# Mutating a minibinder against a DUF4352 domain-containing protein

The target is a DUF4352 domain-containing protein from Actinomycetota, or possibly one domain of it: MADWVTISALSTAGGTLALAGVTLASVRSANRAARVAEQSLLAGQRPLLVPSRTEDPAIKVGFQDDVWFYVPGGQGTASATDAAVYFVISVRNVGTGIAVLHGWHLFPEIQLGADMLPTPLADFTMLTRDLYVAPDDVGFWQGSFRDPGSDGYRAARRAVEEPQRMSIDILYGDFEGGQRVISRFLLAPRETDEGLRWYAGVGRHWNVDRPDPRGR

The starting design is a 68-residue minibinder: DEDDDDDREALRLARIRRILARLQEKIEYYADNGADPDRLRRLKAIYARLLAYYAKRVAEAADDDDDD

Folding the sequences together gives this model.
Amino acid sequence: MADWVTISALSTAGGTLALAGVTLASVRSANRAARVAEQSLLAGQRPLLVPSRTEDPAIKVGFQDDVWFYVPGGQGTASATDAAVYFVISVRNVGTGIAVLHGWHLFPEIQLGADMLPTPLADFTMLTRDLYVAPDDVGFWQGSFRDPGSDGYRAARRAVEEPQRMSIDILYGDFEGGQRVISRFLLAPRETDEGLRWYAGVGRHWNVDRPDPRGR
Amino acid sequence: DEDDDDDREALRLARIRRILARLQEKIEYYADNGADPDRLRRLKAIYARLLAYYAKRVAEAADDDDDD
Repeated sequence: MADWVTISALSTAGGTLALAGVTLASVRSANRAARVAEQSLLAGQRPLLVPSRTEDPAIKVGFQDDVWFYVPGGQGTASATDAAVYFVISVRNVGTGIAVLHGWHLFPEIQLGADMLPTPLADFTMLTRDLYVAPDDVGFWQGSFRDPGSDGYRAARRAVEEPQRMSIDILYGDFEGGQRVISRFLLAPRETDEGLRWYAGVGRHWNVDRPDPRGR
Repeated sequence: DEDDDDDREALRLARIRRILARLQEKIEYYADNGADPDRLRRLKAIYARLLAYYAKRVAEAADDDDDD
């Protein structure tokens, strides 16, 4: 009489090996198809940064000199000290691809107008470390001026202390370094019952690597 | 020409590795701070897709050397 445990074990082992073989073939085929689809999606996907929403989670942003800011959704920070002038904007990625932030340019006063041009690529300050925002996620931009003798520091400090509205062009693109966008953010001060707060807005986006509908 | 293509691919791979490292840091931060499970799940999916893309590029670089 055949041993039921032995027959069951051999049948289970055979079925497991066949299932593993079918599963491996299915995974290899699915991985190949997923690679092709992923390549098409990632290559075609465009990031787009906007200010985060008030309901988005706050972020904790640190600078290399151990200065930290807590930035609620929909807001930014502007803070001036003798050591540095610090800026943060809370952003979210409403595009379909990963946004990789490359550089920024501060205008110590708001930049408006239908015929305003983006900051020329050569004029961007490059980020000191890579920043990124995954699709449908919250992230940040940060920048600082650390040379008190520079015109940039003095203009930025003055704008924070008055305080006045500012514009910030942010340069970013996809994970392959293309599909670049320049977005002009607004950082606007508002007195509240809790003190001075800095609210974030966005006015315009420009394509760098593709034609812009309004011209470049 | 061919050396320029290899250099550009190496820079691309290095950039992708840096992005993967930053995504992993964000995933760990969300996990440690009790983020919305849907947000964490989506970020893990993005990480997995980019990692698969990276592995494919590495494999293609190895195969191209044999075909020349």

The binder lays two helices across a site with both nonpolar and charged surface. Helix 1 runs past the target's F175, V100 and Y132 toward D137. Helix 2 returns from the acidic pair D136 and D137, over P135 and I98, to a target helix bearing R35, E38, Q39 and L42.

All structures and effects described here are computed predictions, untested in the lab. Each mutant is made from and compared with the baseline, the best design so far.

1. R18M, R22Q and R39F replace three binder arginines. R18 forms a salt bridge with target D130, R22 lies against Y132, and R39 touches P57 and pairs with D137. The mutant is predicted to weaken binding, and it cannot be placed reliably on the target. R22 and R39 each sit near a target arginine, but the lost salt bridges may outweigh any relief from repulsion.

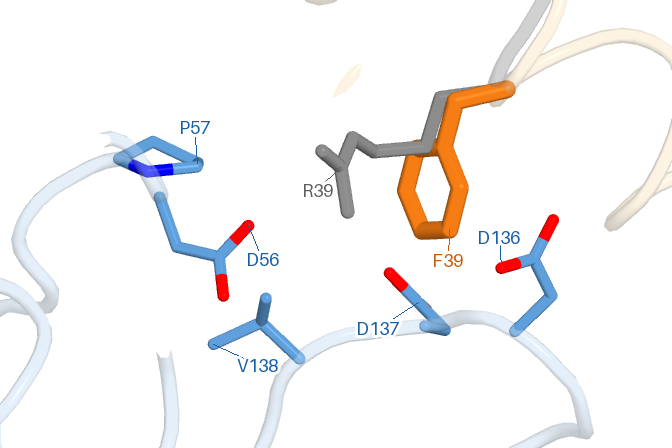
R39F overlaid on the baseline pose near target P57, D136 and D137, with the old side chain gray, the new one orange and target residues blue. Only one of the repeated predictions is pictured each time, with dashes for its possible hydrogen bonds; the description keeps to bonds found in a majority of the models.

2. R39K and A45Q alter helix 2, where R39 pairs with target D137 and A45 has no lasting partner. Predicted binding weakens sharply, with no clear docking position. Lysine keeps the charge, so arginine's reach and hydrogen bonding may matter, though A45Q could also be responsible.

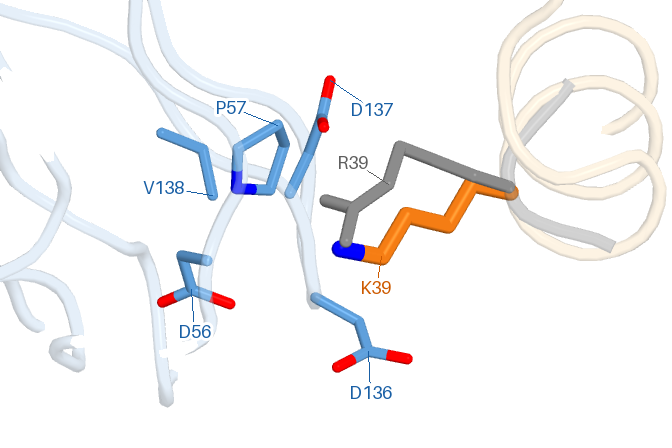
R39K overlaid on the baseline pose beside target D56, D136 and D137.

3. K26R changes a helix 1 lysine that pairs with target D137 and hydrogen-bonds to the backbone of V138. This lone mutation is predicted to weaken binding. The binder's placement becomes uncertain, perhaps because arginine's broader tip fits poorly here.

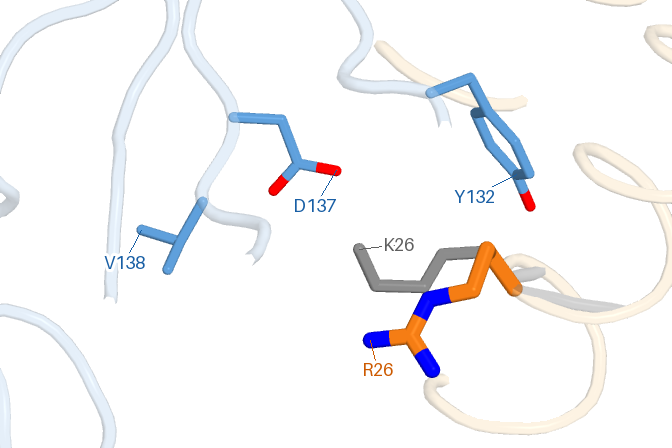
K26R overlaid on the baseline pose near target Y132, D137 and V138.

4. R12Q, L23F and R42T span both helices. R12 grazes target E176, L23 rests on Y132, and R42 forms a salt bridge with D136. Together they are predicted to weaken binding greatly, and no dependable complex emerges. Losing the salt bridge and crowding Y132 are both plausible causes.

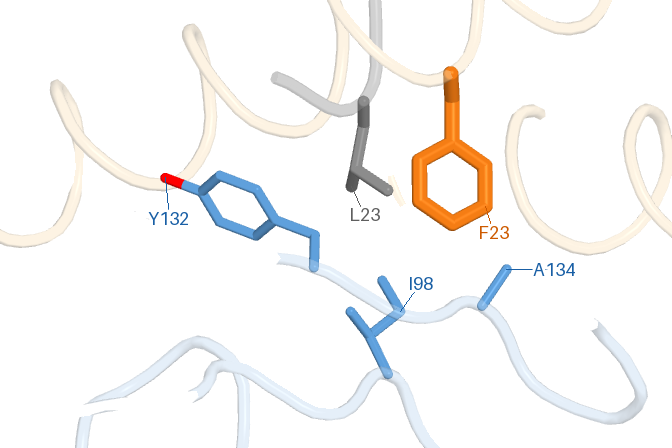
L23F with target I98, Y132 and A134.

5. R18W, L43N and Y53W come next. R18 pairs with target D130, L43 brushes A134 and D137, and Y53 lies against Q39, L42 and F175 while hydrogen-bonding to E176. Modelled binding is much weaker, and the arrangement is unresolved. Tryptophan supplies neither arginine's charge nor tyrosine's hydroxyl, which may account for part of the loss.

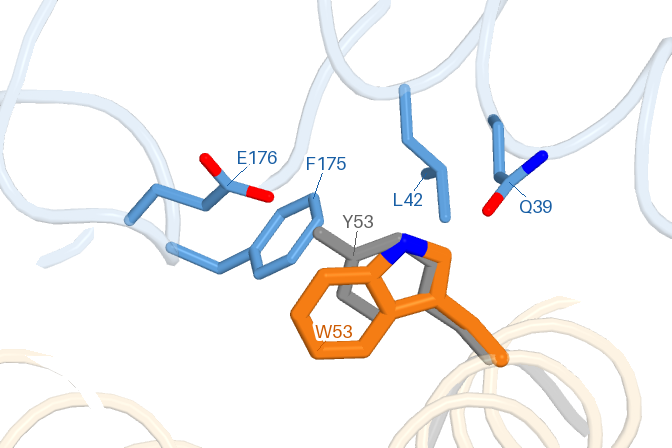
Y53W overlaid on the baseline pose among target Q39, L42, F175 and E176.

6. I19Q, Y30W and Y53H change three contact residues. I19 sits on target V100 and F175, Y30 hydrogen-bonds to D137, and Y53 meets L42, F175 and E176. The set is predicted to weaken binding. The binder docks differently: Q19 hydrogen-bonds to the target backbone at G44, T96 and I98, H53 moves to P135 and D137, and W30 has no steady partner. The nonpolar contacts around F175 probably help hold the original orientation.

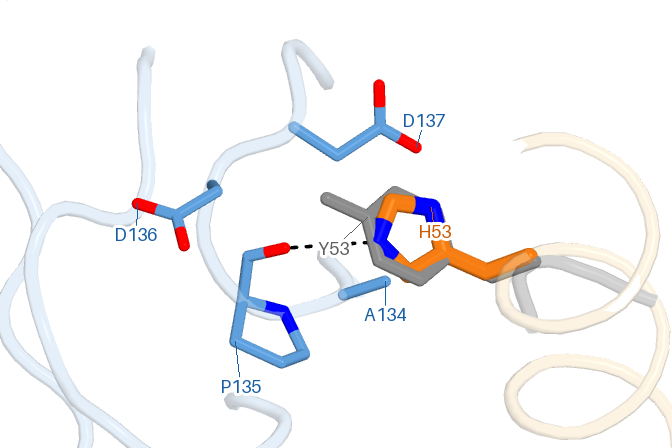
Y53H near target A134, P135 and D137, with the old binder overlaid on the new pose.

7. I46F enlarges a helix 2 residue that rests on target I98 and P135. It is predicted to strengthen binding and becomes the baseline. F46 keeps both partners, and its ring probably covers this nonpolar patch more fully. The binder shifts, bringing I19 onto target Y132 and taking L23 off it.

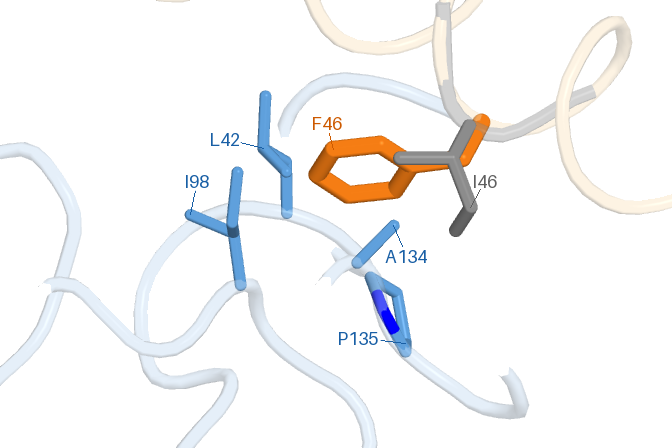
I46F near target L42, I98 and P135, with the old binder overlaid on the new pose.

8. A52V, K56R and R57H lie farther along helix 2. A52 has no regular contact, K56 leans on target R35, and R57 pairs with E176. The prediction is for far weaker binding, without a trustworthy placement. Losing the E176 salt bridge is a plausible cause, but the three effects cannot be separated.

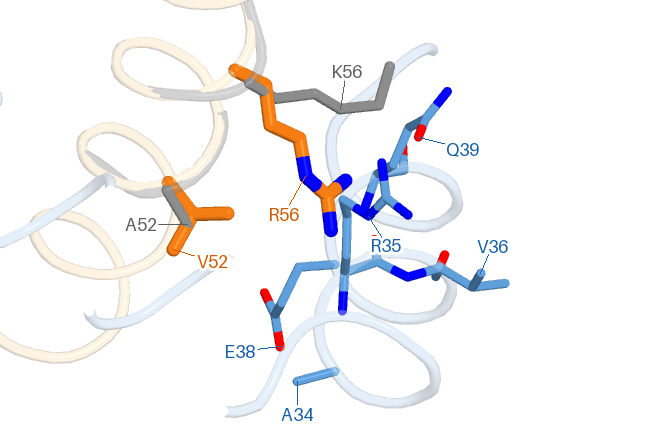
K56R and A52V overlaid on the baseline pose near target R35, E38 and Q39.

9. R17K and F46L alter one residue with no lasting target contact, R17, and the ring covering target I98 and P135. Binding is predicted to weaken markedly, and the binder finds no convincing position. Leucine, like the original isoleucine, may cover too little of the patch, although R17K could contribute.

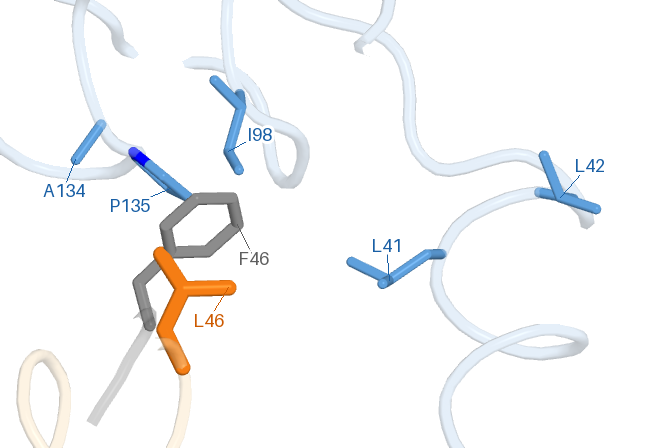
F46L with target L42, I98 and P135.

10. R22F, R49Q and A55Q arrive together. In this baseline R22 lies on target Y132, R49 has no steady partner, and A55 touches T23. The trio is predicted to strengthen binding and is carried forward. In a shifted pose, F22 contacts target I98, Y132 and A134, Q49 touches L42 and hydrogen-bonds to Q45, and Q55 is left free. A ring probably suits that largely nonpolar surface better than arginine, though Q49 may share the credit.

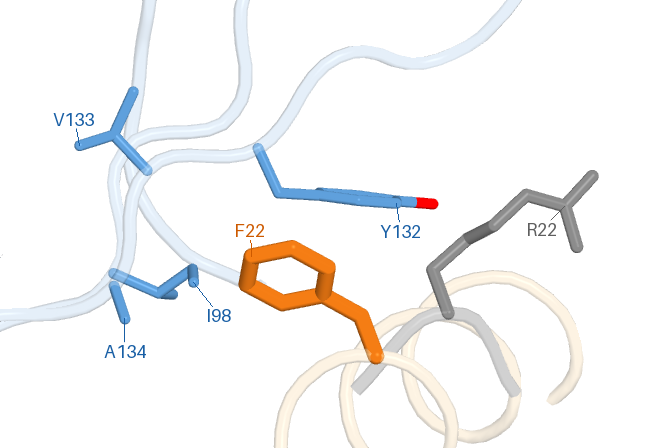
R22F with target I98, Y132 and A134.

11. R39L and L50R trade residue types within helix 2. R39 bonds to target D137 and the backbone of D136, while L50 rests on F175. The exchange is expected to weaken binding severely and leaves the docking uncertain. Both changes look mismatched, putting a nonpolar group by acids and a charge by a hydrophobic ring.

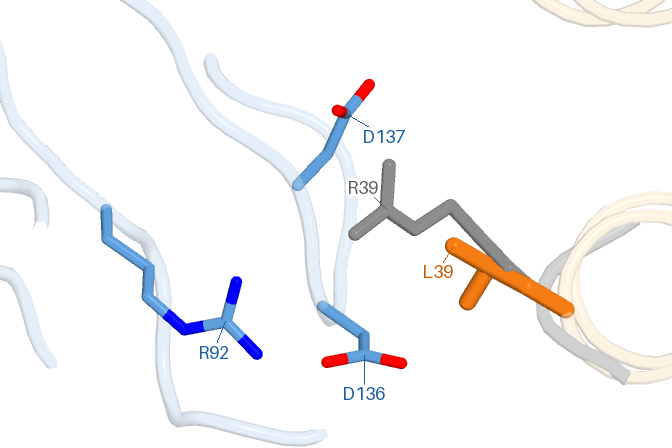
R39L overlaid on the baseline pose near target R92, D136 and D137.

12. F22L and D63T replace the ring on target I98, Y132 and A134 and an aspartate that just reaches R28. Predicted binding weakens steeply, with no well-defined complex. Since D63 makes so little contact, the lost ring is the likelier cause.

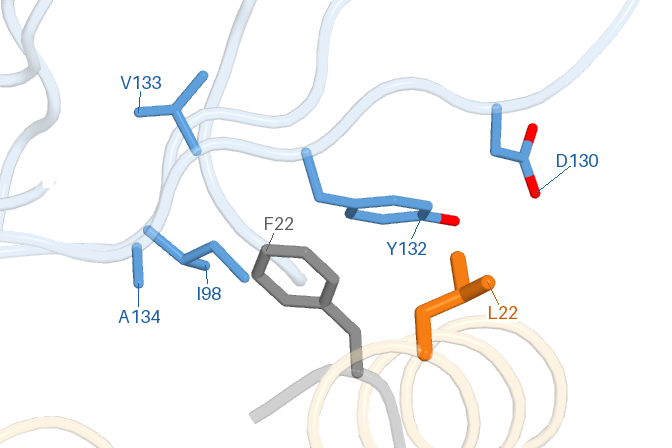
F22L with target I98, Y132 and A134.

13. R39H, L43E and D64T all fall in helix 2. R39 engages target D136 and D137, L43 skims A134 and P135, and D64 pairs with R28. They are predicted to weaken binding greatly, and the binder's position is unclear. Removing salt bridges while adding a negative charge near the acidic pair may explain it.

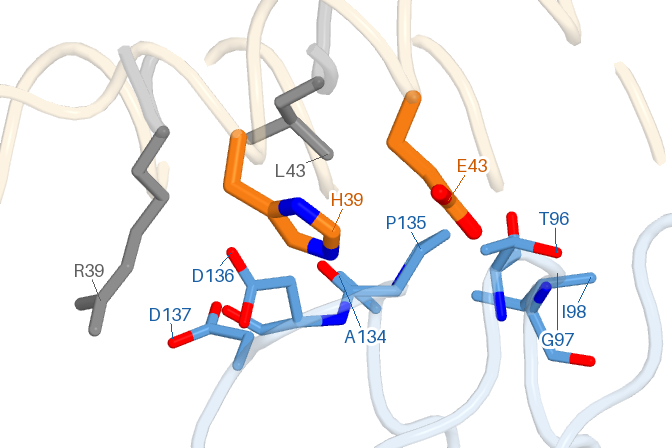
R39H and L43E overlaid on the baseline pose near target A134, P135, D136 and D137.

14. I19P and F22M change neighbors on helix 1 that share target I98 and Y132, with I19 also reaching F175 and F22 reaching A134. Computed binding is far weaker. The binder shifts, P19 loses F175, and M22 keeps only Y132. Reduced nonpolar contact is a likely reason, and proline may also distort the helix.

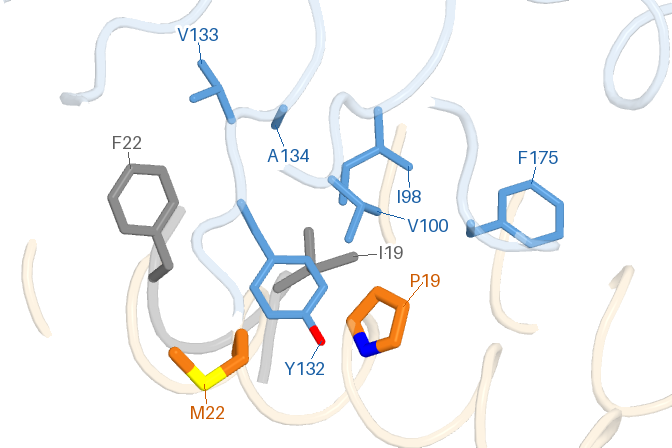
I19P and F22M with target I98, Y132, A134 and F175.

15. Y30K and A62E replace a tyrosine hydrogen-bonded to target D137 and an alanine with no regular partner. The pair is predicted to strengthen binding and joins the baseline. K30 forms a salt bridge with D137, E62 stays unengaged, and binder E60 now touches target R35. The added positive charge beside the acidic pair is the probable benefit.

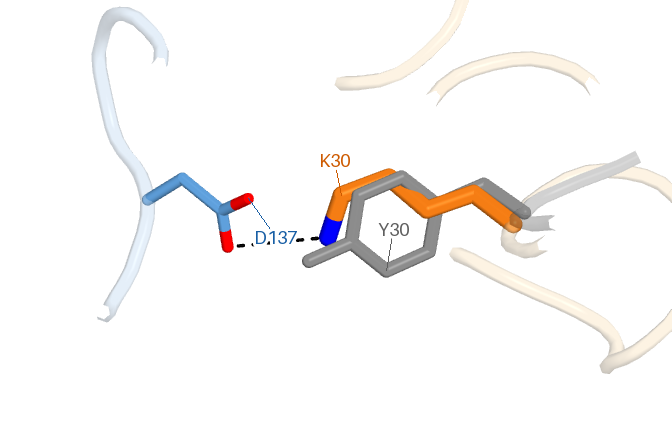
Y30K with target D137.

16. R17Q changes a helix 1 residue that makes no sustained contact with the target. Predicted binding is essentially unchanged, so the baseline keeps R17. Glutamine finds no partner either, as expected for a position outside the interface.

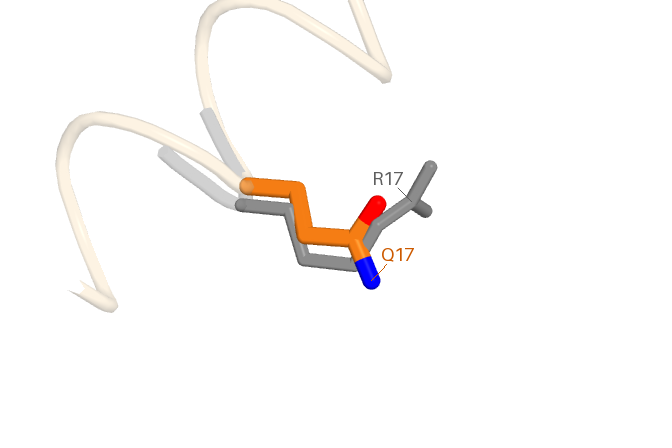
R17Q, with no target residue close enough to draw.

17. R12V, R15F and K56R involve both helices. R12 only grazes target E176, R15 now lightly brushes H102, F175 and G177, and K56 pairs with E38. The mutant is predicted to strengthen binding and becomes the baseline. V12 has no steady contact, but F15 settles against target V100, H102, F175, E176 and G177. R56 keeps the E38 salt bridge, hydrogen-bonds to N31 and lies along A34 and R35. Either residue could drive the gain, and the result suggests that mutant 8 suffers from its other mutations or its different baseline more than from K56R itself.

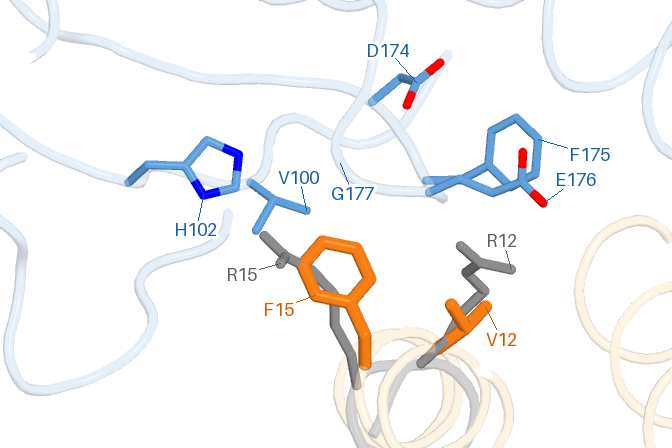
R15F and R12V with target V100, H102, F175 and E176.

Mutant 17 is the best design overall and is predicted to bind far more strongly than the start. It carries R12V, R15F, R22F, Y30K, I46F, R49Q, A55Q, K56R and A62E, and its interface is modelled with confidence.

The final sequence is: DEDDDDDREALVLAFIRRILAFLQEKIEYKADNGADPDRLRRLKAFYAQLLAYYQRRVAEAEDDDDDD

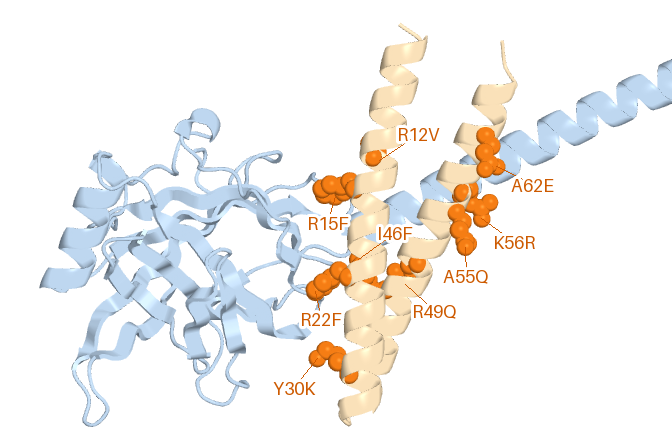
The final complex, with the target pale blue, the binder pale orange and side chains that differ from the start as orange spheres.

The predictions favor a nonpolar center rich in aromatic rings. Binder F15, I19 and F22 cover the target surface formed by I98, V100, Y132 and F175, while F46, L50 and Y53 extend that cover over P135 and L42. Phenylalanine at position 46 has the cleanest support, because its gain comes from a single mutation. Most other preferences are inferred from grouped changes.

Around that center, the predictions favor complementary charges. Binder K26, K30, R39 and R42 surround target D136 and D137, while R18, R56 and R57 pair with target D130, E38 and E176, respectively. Binder Q49 adds a hydrogen bond to Q45, and E60 pairs with R35.

They argue against aliphatic replacements for the rings at binder positions 22 and 46, polar residues at 19 or 50, proline at 19, and removing positive charge or adding negative charge near the target's acidic pair. Even swaps between lysine and arginine need care: the favored design has lysine at 26 but arginine at 39 and 56.